Researcher: How does a binder grip a site that puts greasy helix faces beside a strand and charged loops? It must cover nonpolar surface while satisfying the polar groups around it. The target is the Holliday junction resolvase RuvX from Eubacterium, or possibly one domain of it.

Target sequence: MKIMSIDYGDVRTGIAISDIRGILASPLCVIKESYQPKLVDKIIELINENKIEKIVIGLPRNMDGSYGYRCDDCRSLGQAISEKINIDIEFEDERLTTVMAHNILSDNNVRGAKRKQTVDAVSAVMILQSYLDKNR

Starting nanobody sequence: QVQLVESGGGLVQAGGSLRLSCAASGITSSISFMGWYRQAPGKERELVAGIITIVGRTYYADSVKGRFTISRDNAKNTVYLQMNSLKPEDTAVYYCAATLYGDPDKYYWGQGTQVTVSS

The two are predicted to dock like this:
Amino acid sequence: MKIMSIDYGDVRTGIAISDIRGILASPLCVIKESYQPKLVDKIIELINENKIEKIVIGLPRNMDGSYGYRCDDCRSLGQAISEKINIDIEFEDERLTTVMAHNILSDNNVRGAKRKQTVDAVSAVMILQSYLDKNR
Amino acid sequence: QVQLVESGGGLVQAGGSLRLSCAASGITSSISFMGWYRQAPGKERELVAGIITIVGRTYYADSVKGRFTISRDNAKNTVYLQMNSLKPEDTAVYYCAATLYGDPDKYYWGQGTQVTVSS
Repeated sequence: MKIMSIDYGDVRTGIAISDIRGILASPLCVIKESYQPKLVDKIIELINENKIEKIVIGLPRNMDGSYGYRCDDCRSLGQAISEKINIDIEFEDERLTTVMAHNILSDNNVRGAKRKQTVDAVSAVMILQSYLDKNR
Repeated sequence: QVQLVESGGGLVQAGGSLRLSCAASGITSSISFMGWYRQAPGKERELVAGIITIVGRTYYADSVKGRFTISRDNAKNTVYLQMNSLKPEDTAVYYCAATLYGDPDKYYWGQGTQVTVSS
């Protein structure tokens, strides 16, 4: 089962996909788009191109378990996608993933322009890999 | 051109240990995954252990948890598989595998190294 994760952001949205066995998450791309209807159209193109069967959208949660201010936006993104394509959509906790992504990249010697692109996608990979690990 | 070179395979008695290494060269973008697959005669190639390098997470197949340890030397683009408490069912050709950022369906493979565990 090929699964896509979405780390929805105001300007940049990170996309990761699983392998066909649903074991490993890999970064796919970053979509630079602030207008949700256009973002949804781009996501649907990627779903069709990569034959995705399920979507996991990250939900920003605080360390105390409360939901962050973007949770309504993430649910709205999920609703907008479901209105245009029949696909399973789940939500996954993504606490502090940006800070952790920077720490992980420093530990793995990723630098420069590739670091910026890779940081934006790492949160999506972390969301998806956490989901895959829990459901295997 | 991306090339993966394995070493460290061989013949060992059950209960013994081996250490595999895989060096990557010709890398043109960030490595997103490096790891080890194995294929025994008459069986499907299976993922044994791997590192999702951009997040630093490790994966182990259930059959090898607690016995095998994967590690990475980022400076050398090299991964190691320490295989302890080897069993006859670990006998297989072990393949190093890697993927790059942005092309997750394109796997790069080494030539494979034989591991044989005698009872």

Modeller: All the structures and binding outcomes here are computed, not measured. Numbering runs sequentially along each chain, without an antibody scheme.

Researcher: Take I to V at position 52 and I to A at position 54, in the binder's CDR2. I52 rests against target L24 and Q129, and I54 against target P27, T118, V122 and V125. Is the pair expected to enhance or reduce affinity?

Modeller: It is expected to reduce it greatly, and the mutant has no reliable placement on the target. Both changes remove carbon from a mostly nonpolar contact, which probably leaves gaps, though their effects can't be separated. The starting design stays.

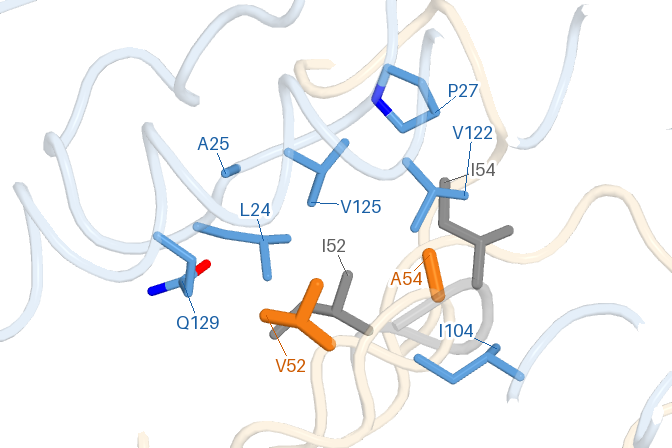
I to V at position 52 and I to A at position 54 near target L24, P27 and V125, with old side chains gray, new ones orange and target residues blue. Dashes in these pictures mark polar contacts in a single prediction; a bond that most other predictions lack is treated as absent in the text.

Researcher: Consider S to L at position 32 in CDR1 and G to K at position 102 in CDR3. S32 touches target P27, and G102 makes a backbone-to-backbone hydrogen bond with it. Is this mutant predicted to bind more strongly?

Modeller: No, it appears to bind far more weakly, with no dependable binding mode, so we drop it. Where backbones meet closely, a lysine may not fit, but the bulkier leucine could also be responsible.

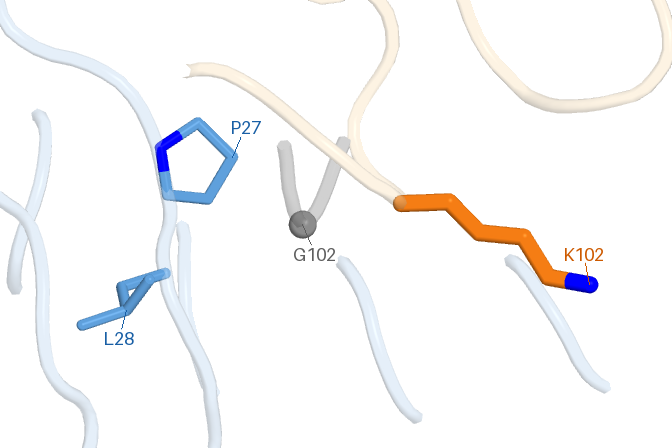
G to K at position 102, overlaid on the earlier design's pose, beside target P27 and L28.

Researcher: Now pair I to A at position 54 with Y to F at position 101 in CDR3. I54 sits between target P27 and the helix carrying V122, while Y101 meets target P27, Q117 and A121. Would you expect this to destabilise the complex?

Modeller: Yes, it is likely destabilised, and its geometry is uncertain. Lost bulk at 54 is a plausible cause, though the missing hydroxyl at 101 may contribute. We keep the starting design.

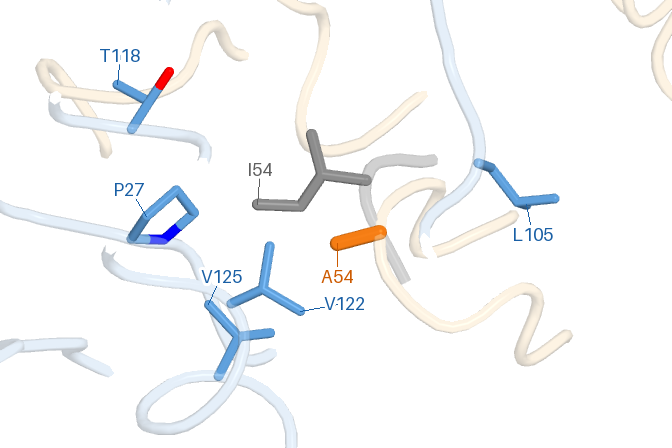
I to A at position 54, among target P27, T118, V122 and V125.

Researcher: Would the binder bind better or worse after Y to P at position 101, replacing the ring that lies against target P27, Q117 and A121?

Modeller: Better, by prediction, making this the best design so far. Proline keeps only the P27 contact, but binder G102 gains a backbone hydrogen bond to target S26, and binder P104 reaches target S18 and D19. Binder S32 leaves P27, and binder N74 loses its hydrogen bond to the backbone of target D107. Proline restricts backbone rotation, so it may hold CDR3 in a shape that suits the strand.

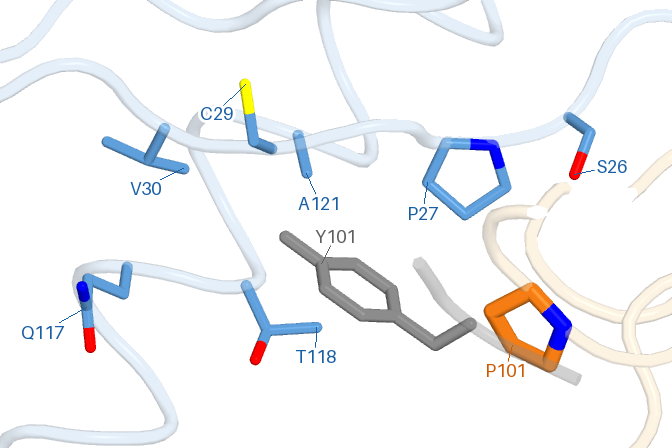
Y to P at position 101, near target S26, P27, Q117 and A121.

Researcher: How do I to L at position 52 and P to I at position 101 affect recognition? I52 contacts target L24 and Q129, and P101 contacts target P27.

Modeller: Predicted recognition suffers badly, and no clear arrangement emerges. Both positions stay nonpolar, so shape may be the issue: leucine branches differently, and isoleucine lacks proline's backbone ring. Either could be at fault, and neither is kept.

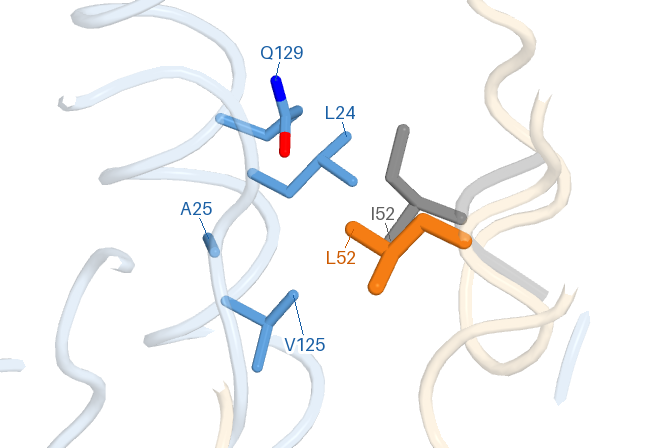
I to L at position 52, near target L24, A25, V125 and Q129.

Researcher: Does P to E at position 104 make a better or a worse binder? This CDR3 proline nestles against target I17, S18, D19 and S26.

Modeller: A much worse one is predicted, with no trustworthy fit, so proline stays. Glutamate probably loses the ring's compact packing while bringing negative charge close to target D19.

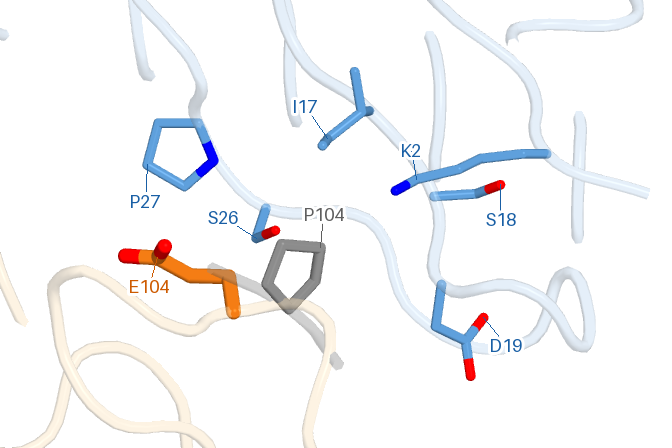
P to E at position 104, beside target I17, S18, D19 and S26.

Researcher: Take P to D at position 101 with D to Q at position 103. P101 lies against target P27, and D103 just grazes target S26. Should affinity rise or fall?

Modeller: It is expected to fall, and the mutant's position is unresolved. Aspartate at 101 would loosen the loop and place a charge beside a nonpolar ring, although the change at 103 may also matter. Both are set aside.

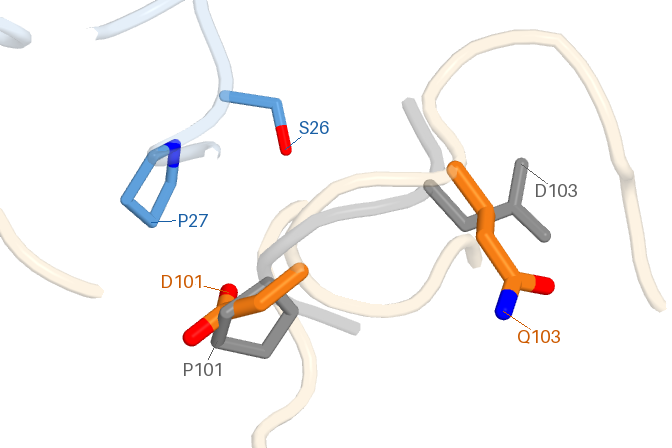
P to D at position 101 and D to Q at position 103, beside target S26 and P27.

Researcher: In CDR3, Y107 brushes target D19, R21 and L24. Is the mutant with Y to F at position 107 predicted to bind more strongly?

Modeller: No, it appears to bind more weakly, and the phenylalanine makes no lasting contact with the target. Only the hydroxyl is removed, which suggests that it helps hold the ring beside these charged residues. Tyrosine stays.

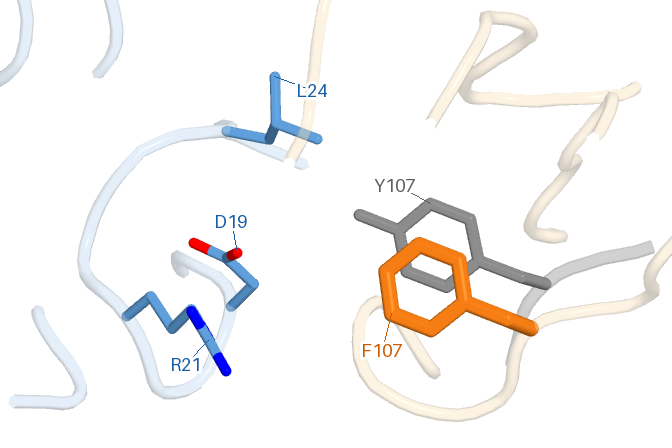
Y to F at position 107, near target D19, R21 and L24.

Researcher: Binder D105, in CDR3, forms a salt bridge with target K2, hydrogen-bonds to the backbone of target I20, and touches I20 and the like-charged D19. Would D to G at position 105 destabilise the complex?

Modeller: Yes, likely severely, and no convincing complex is predicted. Losing the salt bridge and hydrogen bond, perhaps with added loop flexibility, seems to outweigh any relief from repulsion. We retain aspartate.

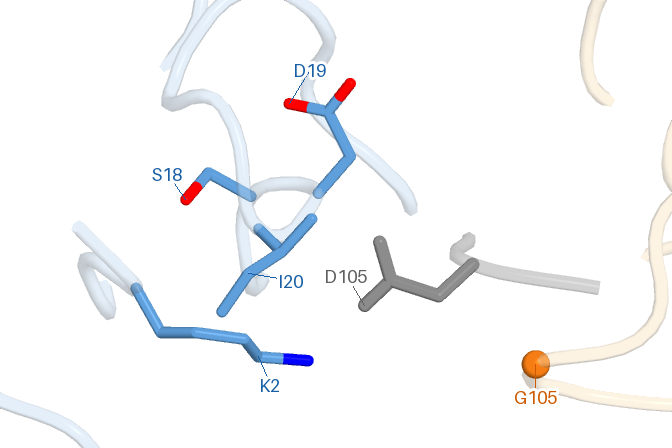
D to G at position 105, overlaid on the earlier design's pose, near target K2, D19 and I20.

Researcher: Would binding be better or worse after Y to E at position 59 and G to D at position 102? Y59, in CDR2, leans on target I23 and R136, while G102's backbone hydrogen-bonds to target S26 and P27.

Modeller: Far worse, apparently, with no settled pose in the prediction, so both are dropped. Glutamate might pair with R136 but would cover I23 poorly, and aspartate may crowd the backbone contact. Either could explain the loss.

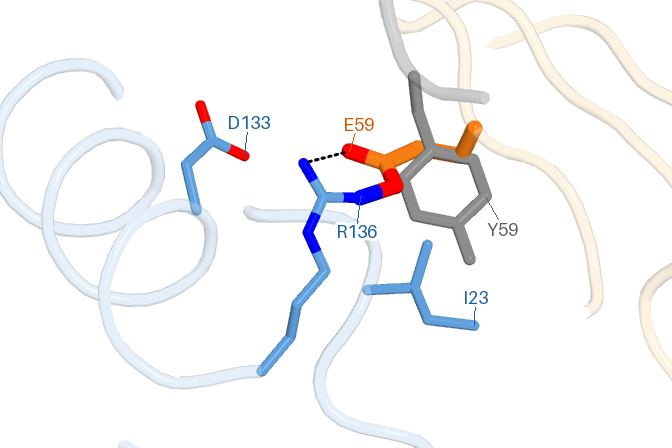
Y to E at position 59, near target I23, D133 and R136.

Researcher: What does P to F at position 101, the residue resting on target P27, do to recognition?

Modeller: Recognition is predicted to suffer greatly, and the binder can't be placed with confidence. Phenylalanine offers more nonpolar surface, so proline's advantage probably lies in compactness or backbone restraint. Proline remains.

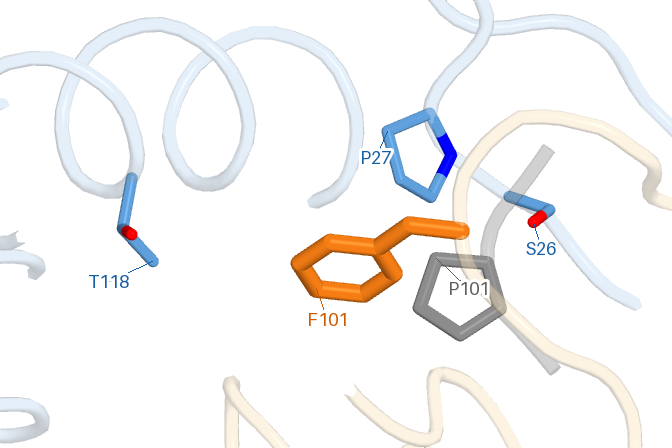
P to F at position 101, near target S26, P27 and T118.

Researcher: Does Y to W at position 107 make a better or a worse binder, given the tyrosine's light contact with target D19, R21 and L24?

Modeller: A far worse binder is expected, with an undefined binding mode. Like phenylalanine, tryptophan lacks the hydroxyl, and its larger ring may also crowd this loop. We keep tyrosine.

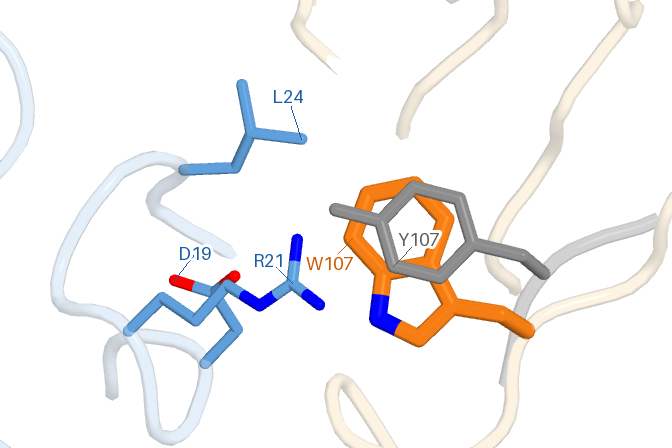
Y to W at position 107, beside target D19, R21 and L24.

Researcher: Consider I to L at position 54 with K to N at position 106. I54 now touches target P27 and V122, while K106, in CDR3, has no consistent partner on the target. Is the pair expected to enhance or reduce affinity?

Modeller: It is expected to enhance it, and this becomes the best design so far. L54 touches the same residues, and N106 also stays clear of the target, so the contacts don't explain the gain. Leucine may fit more comfortably, or removing the charge may help indirectly.

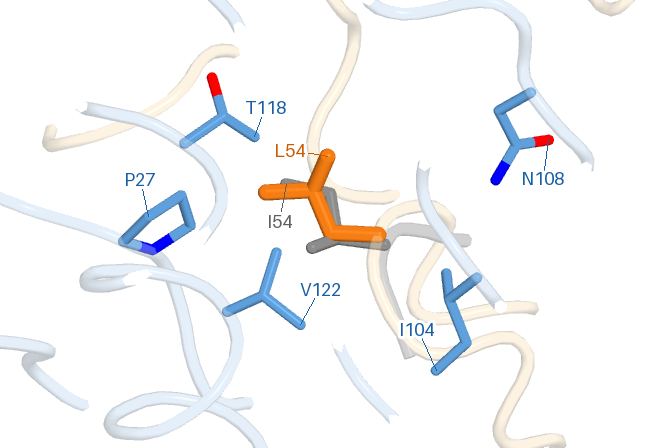
I to L at position 54, among target P27, I104, T118 and V122.

Researcher: Is a mutant with L to A at position 54 and D to G at position 105 predicted to bind more strongly? L54 contacts target P27 and V122, and D105 engages target K2, D19 and I20.

Modeller: No, it appears to bind much more weakly and has no reliable pose, so it is discarded. Glycine at 105 was already very costly alone, so this says little about alanine at 54.

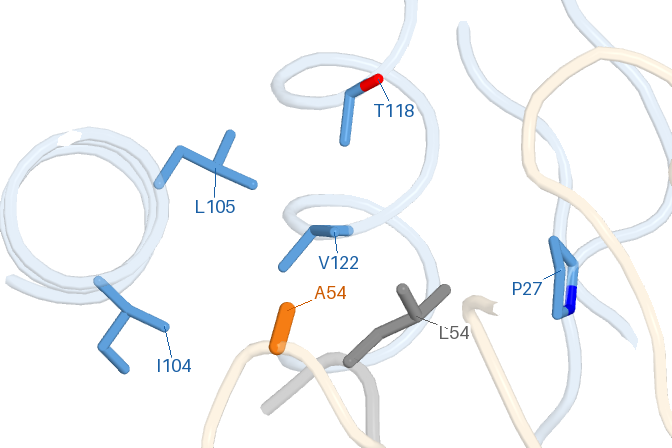
L to A at position 54, near target P27, I104, T118 and V122.

Researcher: Would you expect P to Q at position 101, again at the contact with target P27, to destabilise the complex?

Modeller: Yes, it is likely strongly destabilised. Glutamine still touches P27, and binder S32 gains a hydrogen bond to target S26. However, binder Y37 loses its hydrogen bond to target R21, and binder V55 and R57 lose contact with target M126 and Q129, respectively. These distant losses suggest that proline helps seat the whole binder, and it stays.

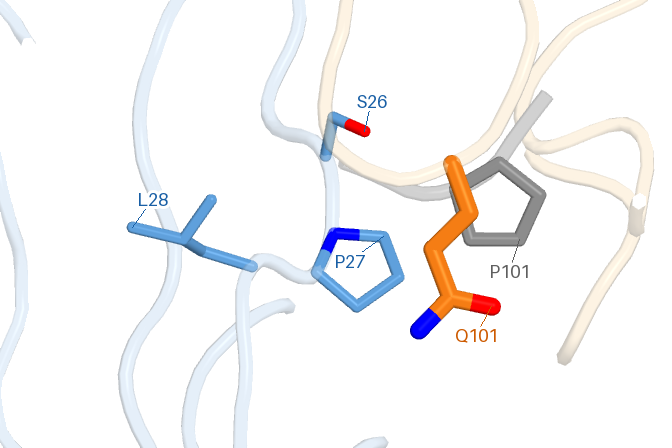
P to Q at position 101, beside target S26, P27 and L28.

Researcher: Would binding be better or worse after T to I at position 53 and V to I at position 55, in CDR2? T53 skims target N108, and V55 sits against target V125 and M126.

Modeller: Better, according to the prediction, giving a new best design so far. I53 has no persistent target contact, whereas I55 meets target I104, V122, V125, M126 and Q129. Its extra carbon plausibly fills the space between the helices, though an indirect contribution from 53 can't be excluded.

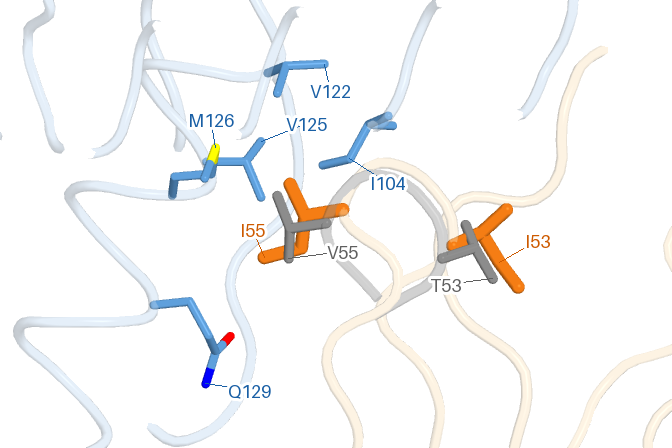
V to I at position 55 and T to I at position 53, with target I104, V122, V125, M126 and Q129.

Researcher: How do L to F at position 54 and I to F at position 55 affect recognition? L54 now meets target P27, A121 and V122, and I55 covers the patch around target V125 and M126.

Modeller: Predicted recognition suffers sharply, with no credible docking arrangement. Neighbouring rigid rings may be more than this surface can accommodate, though one alone could be the problem. Leucine and isoleucine stay.

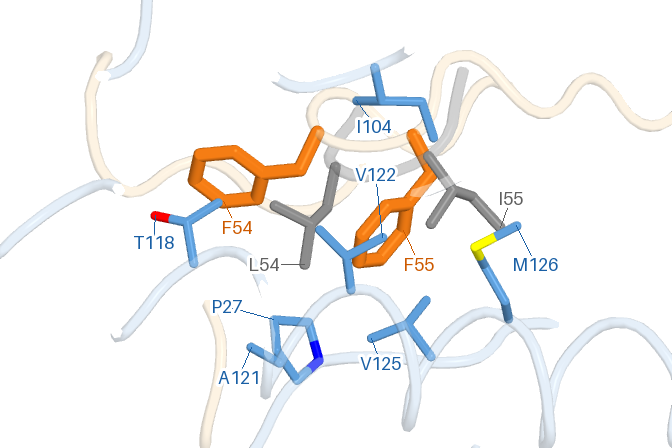
L to F at position 54 and I to F at position 55, overlaid on the earlier design's pose, near target P27, V122, V125 and M126.

Researcher: Binder R57, in CDR2, forms a salt bridge with target D133. Does R to K at position 57 make a better or a worse binder?

Modeller: A worse binder is predicted, so arginine stays. Lysine keeps the salt bridge, but binder L47 loses contact with target L24, and binder Y59 with target I23. Arginine's reach and flat charged group may support an orientation that charge alone cannot.

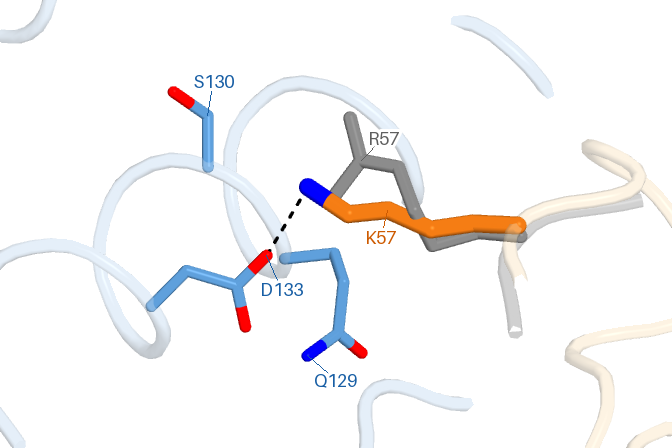
R to K at position 57, near target Q129, S130 and D133.

Researcher: Which design comes out best overall?

Modeller: The one carrying T to I at position 53, I to L at position 54, V to I at position 55, Y to P at position 101 and K to N at position 106. It is predicted to bind far better than the start, with moderate confidence in the interface.

Final sequence: QVQLVESGGGLVQAGGSLRLSCAASGITSSISFMGWYRQAPGKERELVAGIIILIGRTYYADSVKGRFTISRDNAKNTVYLQMNSLKPEDTAVYYCAATLPGDPDNYYWGQGTQVTVSS

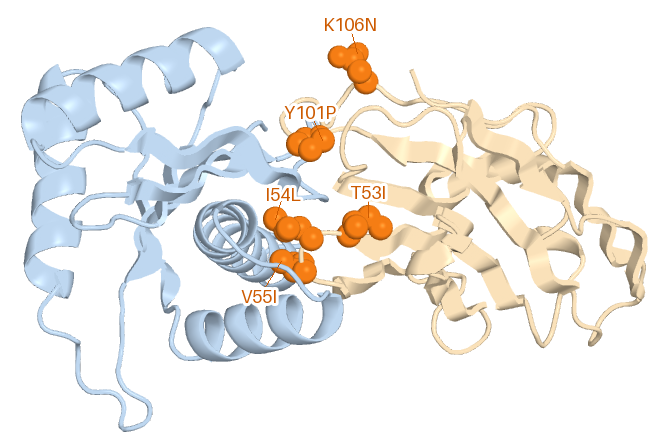
The whole final complex, with the target pale blue, the binder pale orange and side chains that differ from the start as orange spheres.

Researcher: What does this target want from a binder?

Modeller: The predictions favor substantial aliphatic side chains in CDR2: I52 against target L24, L54 between target P27 and V122, and I55 on the helical patch around target V125 and M126. Binder F33, L47 and Y59 cover target I23 and L24.

Along the strand, they favor a compact, restrained CDR3, with proline at 101 and 104 and glycine at 102 bonding through its backbone to target S26 and P27. Around the edge, binder D105 pairs with target K2, R57 with target D133 and framework D62 with target R136, while binder Y37 and Y107 hydrogen-bond to target R21.

They argue against replacing either proline, removing the carboxylate at 105, or making seemingly conservative swaps at 57 and 107. On evidence from paired changes only, they also disfavor smaller side chains at 52 and 54, aromatic rings at 54 and 55 together, and charged side chains at 102.